Interviewer: The target is phosphohistidine phosphatase from Actinophytocola: MDRILVVVRHAKSDWQHDLVDEERPLAPRGRREAPLIGPWVAANVGDLDLVVCSTAVRTRETLALSGLAAATTRFDERVYAAAYQDLMSVLDEVPDDVARTAVIGHNPGLSDLVRVLTNEPVELKTAAVAVLTWRGGWPDVWSRRASLVSHATLRG

The starting binder is a nanobody: QVQLVESGGGLVQAGGSLRLSCAVSGRTDDISQVGWFRQAPGKEREFVATIIIKYDFLLYADSVKGRFTISRDTAKNMVFLQMNSLKIEDTALYYCAVADRRSGWYSPRASSFDYWGQGTQVTVSS

Structure prediction before any mutation:
């Protein structure tokens, strides 16, 4: 069975607050661009089985505005400011019956993840989406043999 | 054990508004999701709106987005559904529901909810 991983970097965040990093919200540009994500994913991937979202405010706001539809949502603190190895561990835990998963997170971990899994020199900007596929189960993420199907940076 | 009592249903003209209330009692410390579902005659129970409590994350069915608003009053253990711009197809028995799972996996499907109220009827007339 083929797995599809949709990698989403959160939309542009606001740096003008006296807040801890985890609590930083989206900037106005990010709020305009986040709604572009769901329609793009629907057109290029279809329905998702699972969304795994970082616990940060900016990623949760990206998800809420995006229009991404999934049967199940998980908020996972390990995705917050993760290294790519942490992301691979999270993906390893996805149930076997899930075919299509999105992860919403942060750089540099997300860009590193795409580069490690696909061997493609991709740099994810805010509101960027990458679609990866591989044959096998979610634990096969450790084999680092995914193909990059498509990617886009969503701009309003 | 969690007990749920809905109120606020009734007869309303299309284009009108209603506010449903749900009083939640019992062991409320472990509640992970609260929500509203509805069932029209001859149809299956469908998701209307839910809150993932830990993240205050709101989900709405596409058919009600922009018209309905779910909210909580944590101090009073109340859940609300503000329904605006009501349509004839909104006619249904509306249920309040809660999930007490702590898995971190959240689904708006009725099967993921553990405790249910008896429902309150909303009837929208032309």
């Amino acid at each position: 069975m083929d797995r599809i991983l949709v990698v989403v970097r959160h939309a542009k965040s606001d740096w003008q607050h006296d807040l801890v990093d985890e609590e930083r919200p989206l900037a106005p540009r990010g709020r305009r661009e986040a709604p572009l994500i769901g329609p793009w994913v629907a057109a290029n991937v279809g329905d998702l089985d699972l969304v795994v979202c970082s616990t940060a405010v900016r990623t949760r706001e990206t998800l809420a505005l995006s229009g991404l539809a999934a049967a199940t949502t998980r908020f996972d603190e390990r995705v917050y400011a993760a290294a790519y190895q942490d992301l691979m561990s999270v993906l390893d835990e996805v149930p076997d019956d899930v075919a299509r998963t999105a992860v919403i997170g942060h750089n540099p971990g997300l860009s590193d993840l795409v580069r490690v899994l696909t061997n493609e020199p991709v740099e994810l900007k805010t509101a960027a989406v990458a679609v990866l596929t591989w044959r096998g189960g979610w634990p096969d993420v450790w084999s680092r043999r995914a193909s990059l199907v498509s990617h886009a940076t969503l701009r309003g | 054990q969690v007990q749920l009592v809905e109120s606020g249903g009734g007869l309303v003209q299309a284009g009108g508004s209603l506010r449903l209330s749900c009083a939640v009692s019992g062991r409320t410390d472990d509640i992970s999701q609260v929500g509203w579902f509805r069932q029209a005659p001859g149809k299956e129970r469908e998701f209307v709106a839910t809150i993932i409590i830990k993240y205050d994350f709101l989900l709405y069915a596409d058919s009600v987005k922009g018209r309905f608003t779910i909210s909580r009053d944590t101090a009073k253990n109340m859940v609300f559904l503000q329904m605006n711009s009501l349509k004839i197809e909104d006619t249904a028995l509306y249920y309040c529901a809660v999930a007490d799972r702590r898995s971190g996996w959240y689904s708006p499907r009725a099967s993921s909810f553990d405790y249910w109220g008896q429902g309150t009827q909303v009837t929208v007339s032309s």

Where do they meet?

Designer: At a target strand and a neighbouring helix. Every structure and outcome here is predicted rather than measured. Numbering runs sequentially along each chain, without an antibody scheme. The binder's CDR2 loop rests against helix residues R60, L63 and A64, while its CDR3 follows the strand from T72 to F75. Each trial alters the best design so far, the template.

Interviewer: Imagine the binder with only S103Y. How does its affinity compare?

Designer: It is predicted to be lower. S103 in CDR3 makes a backbone hydrogen bond to target R74, and with tyrosine the binder has no reliable placement. The larger ring may disturb the loop. The template stays.

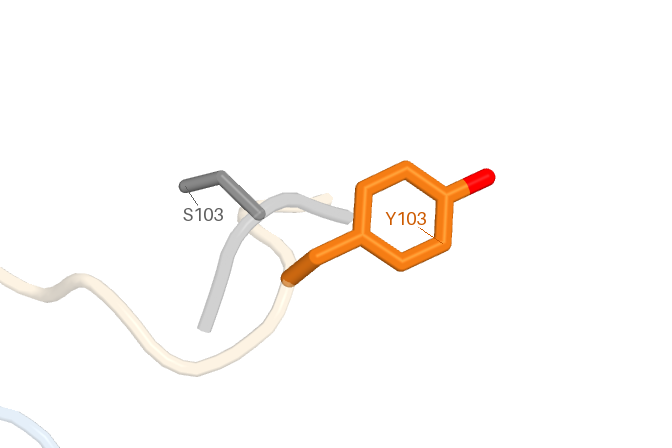
S103Y, with the old side chain gray and the new one orange; target residues, otherwise blue, are too distant to appear. Here and below, any dashes link polar atoms that lie close in one sampled model; the text goes by what most predictions agree on, which may be fewer bonds.

Interviewer: True or false: with G104E+W105D, the binder no longer binds as well.

Designer: False; it is predicted to bind better, and this becomes the template. In CDR3, W105 lay against target L50, T72, R74 and P95. Aspartate keeps T72 and R74 and forms a salt bridge with the arginine. Position 104 goes from grazing the strand to a backbone hydrogen bond with target F75, though binder S103 loses its bond. Charge pairing and backbone pairing may both contribute.

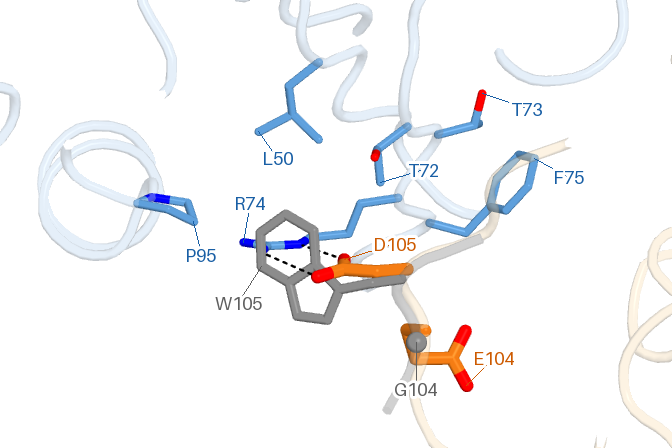
G104E+W105D beside target L50, T72, T73, R74, F75 and P95.

Interviewer: Does F57W undermine what the template does well?

Designer: Yes, severely, in the prediction. F57 in CDR2 nestles against target L63, A64 and F75. Tryptophan yields no convincing complex, probably because it is too bulky for that hydrophobic patch.

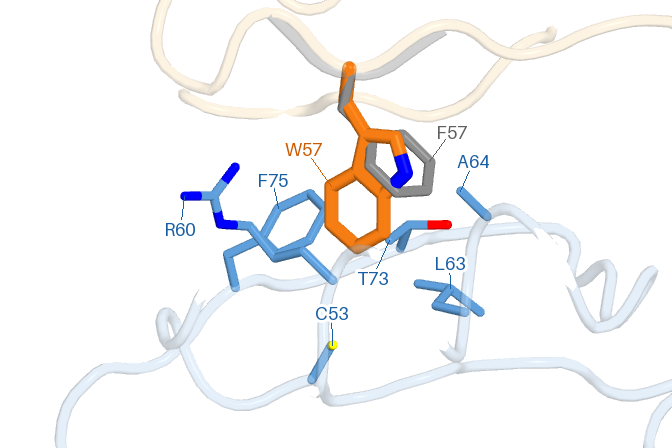
F57W laid onto the earlier pose, with target C53, R60, L63, A64, T73 and F75.

Interviewer: Judge L58P+P108R: does binding drop?

Designer: No, predicted binding climbs, and both changes carry forward. P108 in CDR3 only brushed target A71. Arginine lies against target A69 and hydrogen-bonds to the backbones of A70 and A71, while binder S107 loses its bond to A71. Unlike proline, arginine has a backbone NH to donate, which may help. Position 58 in CDR2 makes no lasting contact either way, so its share is unclear.

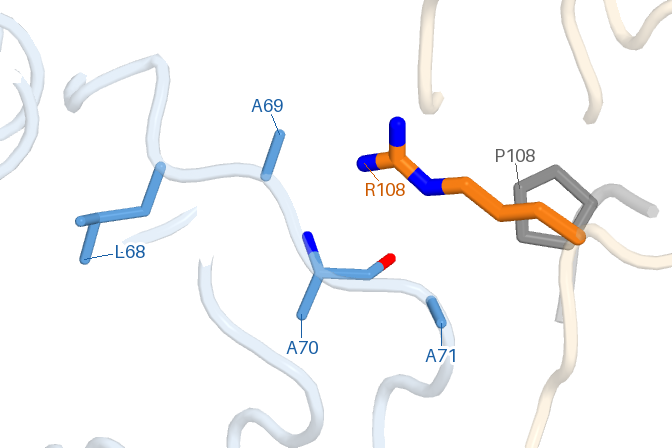
P108R beside target L68, A69, A70 and A71.

Interviewer: Does E104P+D105V make the association less stable?

Designer: Yes, far less stable, as modelled. Proline preserves the backbone bond to target F75, but valine loses target T72 and touches R74 without a salt bridge. The missing charge is a plausible cause, though proline could also strain the loop.

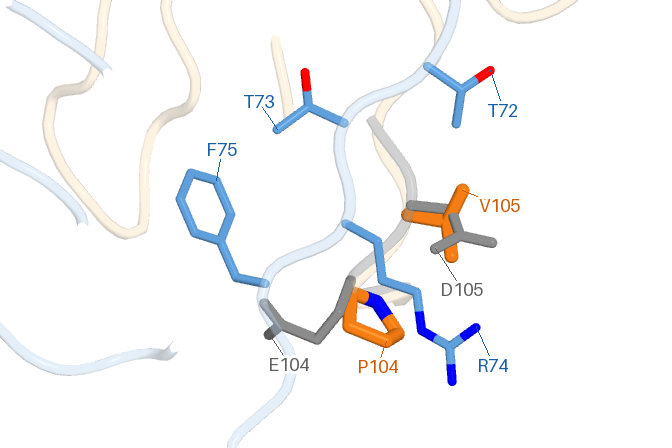
E104P+D105V beside target T72, T73, R74 and F75.

Interviewer: Hypothetically, would F57A+D105G make binding worse or better?

Designer: Much worse, by prediction, with no dependable pose. Alanine removes the ring touching target R60, L63, A64 and F75, and glycine removes the salt bridge to R74. Both binder loops probably lose support.

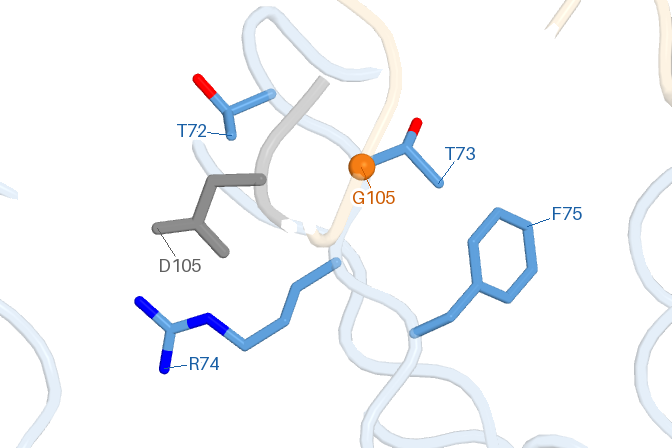
D105G laid onto the earlier pose, with target T72, T73, R74 and F75.

Interviewer: Picture the template with just F57V. How does affinity compare?

Designer: It is predicted to be higher, so valine joins the template. It keeps target R60, A64 and F75, while binder L59 takes over L63. Binder P58 now reaches target A64, and binder Y55 regains a backbone hydrogen bond to R60. A compact hydrophobic residue seems to let its CDR2 neighbours settle against the helix.

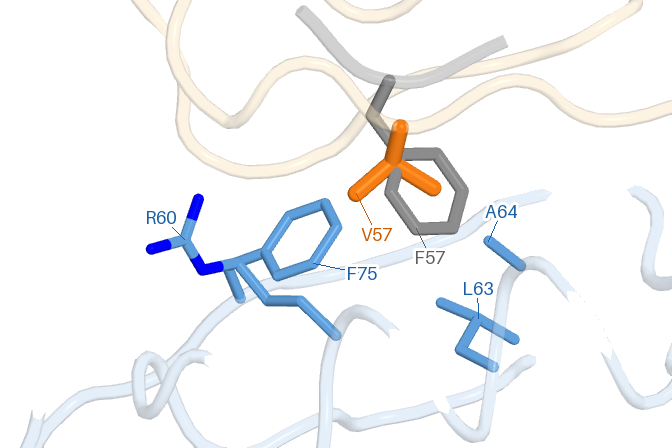
F57V beside target R60, L63, A64 and F75.

Interviewer: True or false: L59M+Y106I binds less well than the template.

Designer: True, far less well in the prediction, with no clear placement. Binder L59 touched target L63 and T73, while Y106 paired backbones with target T73 and leaned on F75. Isoleucine may replace that ring poorly, but the flexible methionine could share the blame.

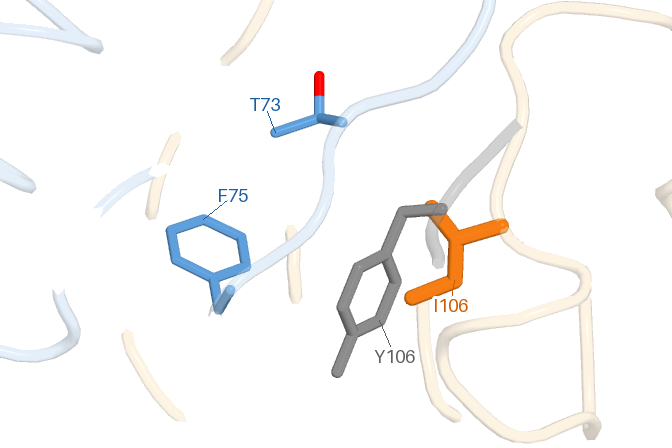
Y106I laid onto the earlier pose, with target T73 and F75.

Interviewer: Does E104I+R109I undermine the template?

Designer: Yes, predicted binding falls sharply, and the pose becomes uncertain. Binder E104 bonded to target F75 through its backbone, and R109 only skimmed target A71 and T72. Those contacts hardly explain it; perhaps two branched hydrophobic residues reshape CDR3.

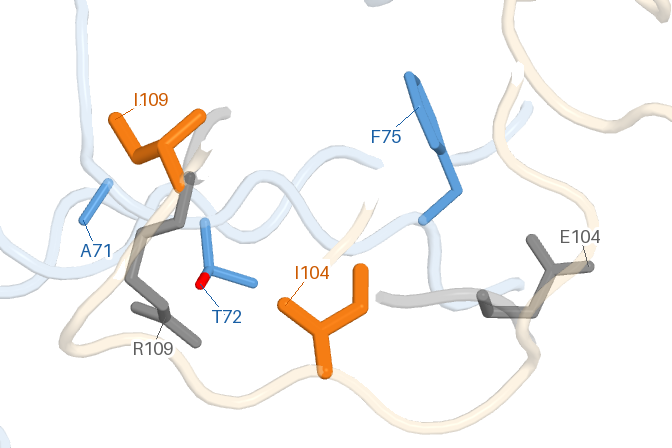
E104I+R109I laid onto the earlier pose, with target A71, T72 and F75.

Interviewer: Judge S107Y+R109F: does binding drop?

Designer: Yes, steeply, as computed. These CDR3 positions had only glancing contacts. Now Y107 rests on target T72, F109 on A71, and binder R108 bonds to the backbone of target L68. However, binder L59 loses its packing with L63, as does D105 with R74. The rings may pull the binder away from more valuable contacts.

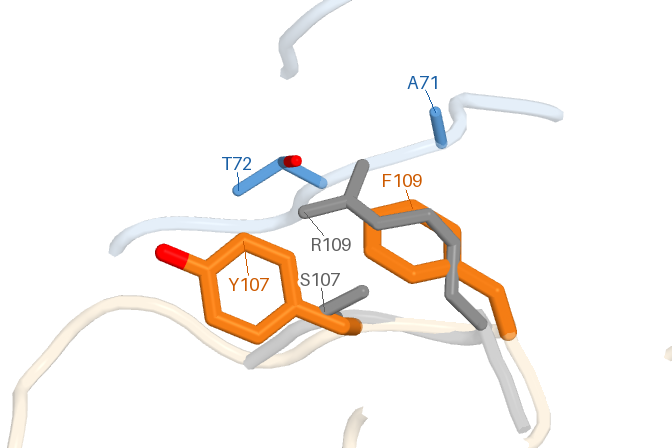
S107Y+R109F beside target A71 and T72.

Interviewer: Does V57T+D105T destabilize the association?

Designer: Yes, it is predicted to be less stable. T57 keeps target F75 but loses R60 and A64, and T105 keeps target T72 but loses the R74 salt bridge. Binder framework residue K65 also loses its hydrogen bond to target G67. Threonine may be too polar at one position and lack a useful charge at the other.

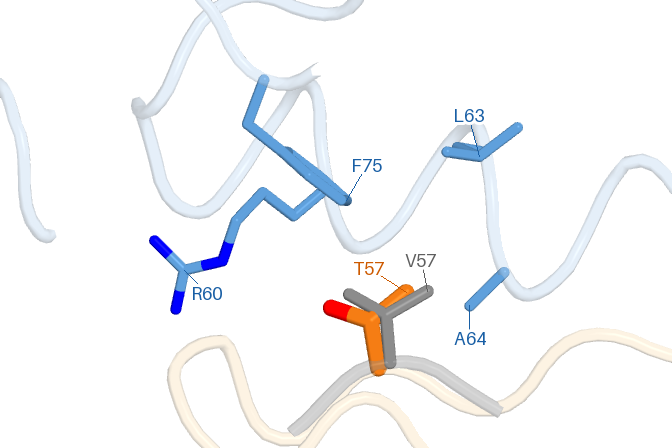
V57T beside target R60, L63, A64 and F75.

Interviewer: Would R101A make binding worse or better?

Designer: Neither, according to the prediction. This CDR3 position has no persistent target contact as arginine or alanine, which fits that result. The template keeps R101.

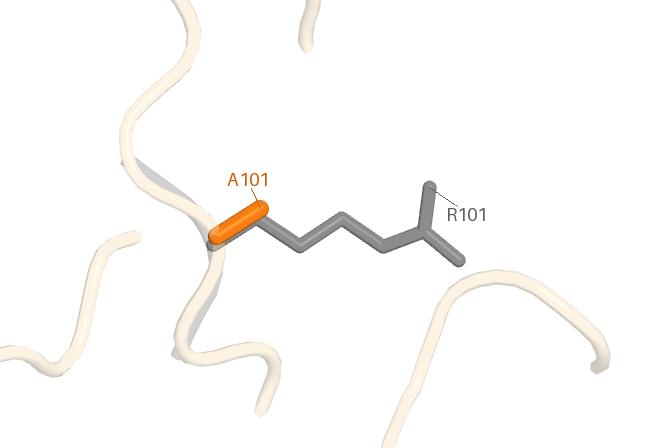
R101A, with no target residue near enough to draw.

Interviewer: Imagine a version with Y55I+Y106T. How does affinity compare?

Designer: It is expected to be far lower, and no trustworthy pose emerges. Binder Y55 lay against target T55, R60 and F75, and Y106 also touched F75. Shorter, branched side chains probably cannot cover the same surface, though neither change is isolated here.

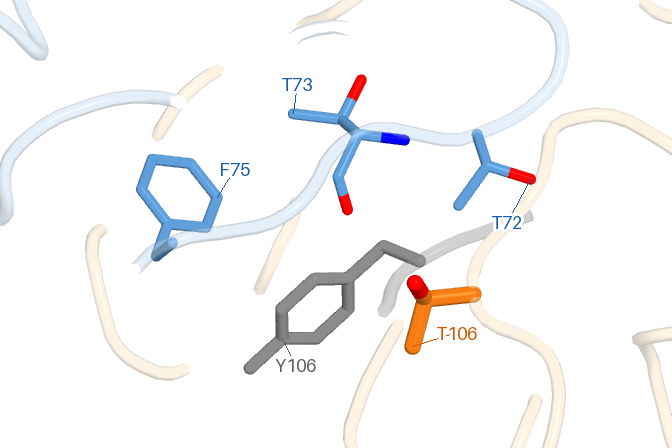
Y106T laid onto the earlier pose, with target T72, T73 and F75.

Interviewer: True or false: E104G+R108P weakens binding.

Designer: True, greatly, as modelled. Both positions revert to their starting residues. Glycine keeps the backbone bond to target F75, so that bond does not require glutamate. Proline loses the bonds to target A70 and A71. Binder S107 recovers its A71 bond, but L59 leaves target L63 and T73, suggesting a shift that reaches CDR2.

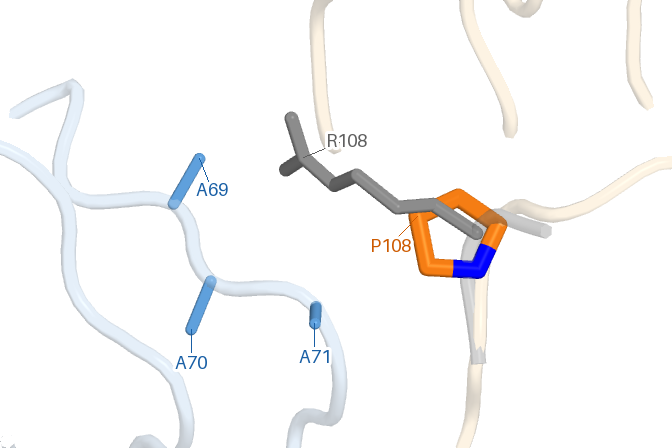
R108P beside target A69, A70 and A71.

Interviewer: Does P58A+R108L undermine what the template does well?

Designer: Yes, predicted binding weakens. Alanine only grazes target A64, where proline sat snugly. Leucine keeps the backbone bond to target A71 but loses the A70 bond and the packing along that loop. Binder L59 also loses target T73. Backbone pairing alone seems insufficient to make up for these losses.

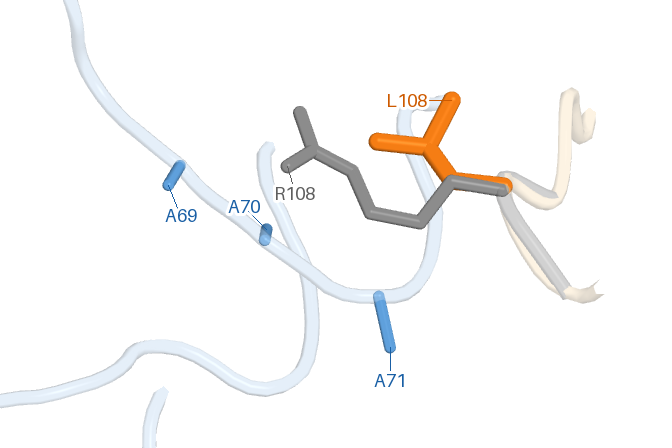
R108L beside target A69, A70 and A71.

Interviewer: Judge E104D+Y106D: does binding drop?

Designer: Yes, predicted binding plunges, leaving no credible pose. Both binder positions paired with the target strand, at F75 and T73 respectively. Aspartate generally suits strands poorly, and at 106 it would replace a ring with a charge beside hydrophobic F75. Either effect could matter.

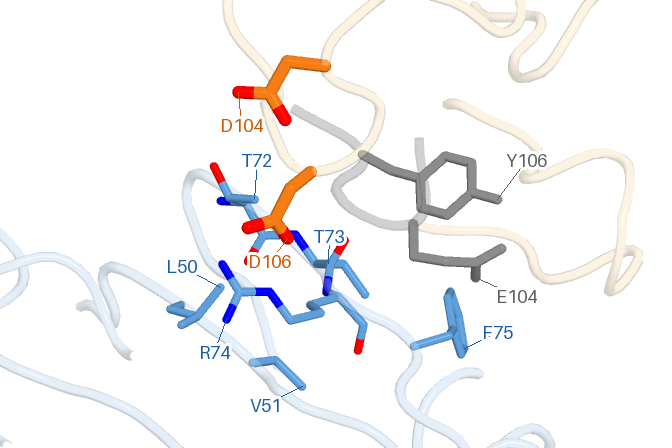
E104D+Y106D laid onto the earlier pose, with target L50, V51 and T72 through F75.

Interviewer: Does S107D+R109S make the association less stable?

Designer: Yes, computed stability falls. D107 brushes target A71 and T72 just as serine did, while position 109 loses its faint contact with them. Such small differences leave the result unexplained.

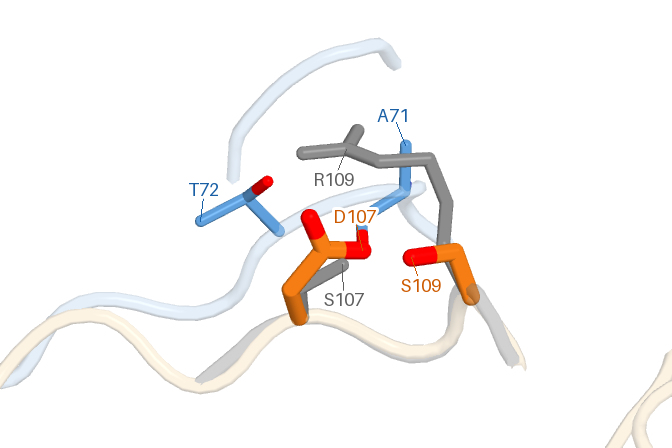
S107D+R109S beside target A71 and T72.

Interviewer: Hypothetically, would Y55Q+V57E be worse or better?

Designer: Far worse in predicted binding, with no settled pose. Both binder residues pressed against target R60 and F75. Glutamate might seem a partner for R60, but this patch appears to prefer nonpolar packing.

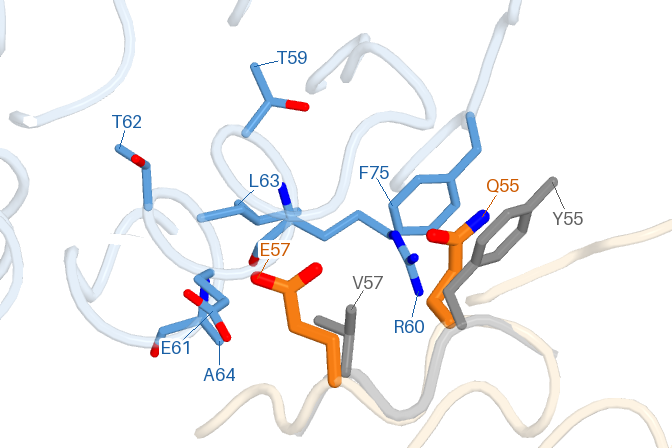
Y55Q+V57E laid onto the earlier pose, with target T59 through A64 and F75.

Interviewer: Which design comes out best?

Designer: The one carrying F57V+L58P+G104E+W105D+P108R, predicted to bind far better than the start, with a confidently modelled interface: QVQLVESGGGLVQAGGSLRLSCAVSGRTDDISQVGWFRQAPGKEREFVATIIIKYDVPLYADSVKGRFTISRDTAKNMVFLQMNSLKIEDTALYYCAVADRRSEDYSRRASSFDYWGQGTQVTVSS

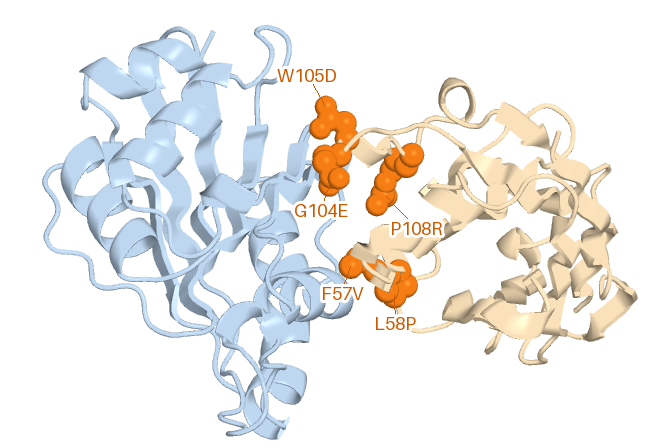
The final complex, with the target pale blue, the binder pale orange and side chains that differ from the start as orange spheres.

Interviewer: What does this target want from a binder?

Designer: The predictions favor a hydrophobic cluster around target F75, built from binder I52, Y55, V57 and Y106, with P58 and L59 against the helix. Position 57 has the cleanest evidence: valine beats phenylalanine, and tryptophan fares far worse.

They also favor a CDR3 whose backbone at 104, 106 and 108 pairs with target F75, T73 and A71. Preferred side chains are tyrosines at 55 and 106, glutamate at 104, aspartate at 105 facing target R74, and arginine at 108 along the target's alanine-rich loop, although these preferences rest on paired changes.

The predictions argue against new rings at binder 103, 107 and 109, proline at 108, removing the charge at 105, and putting small polar or charged residues into the cluster around target F75.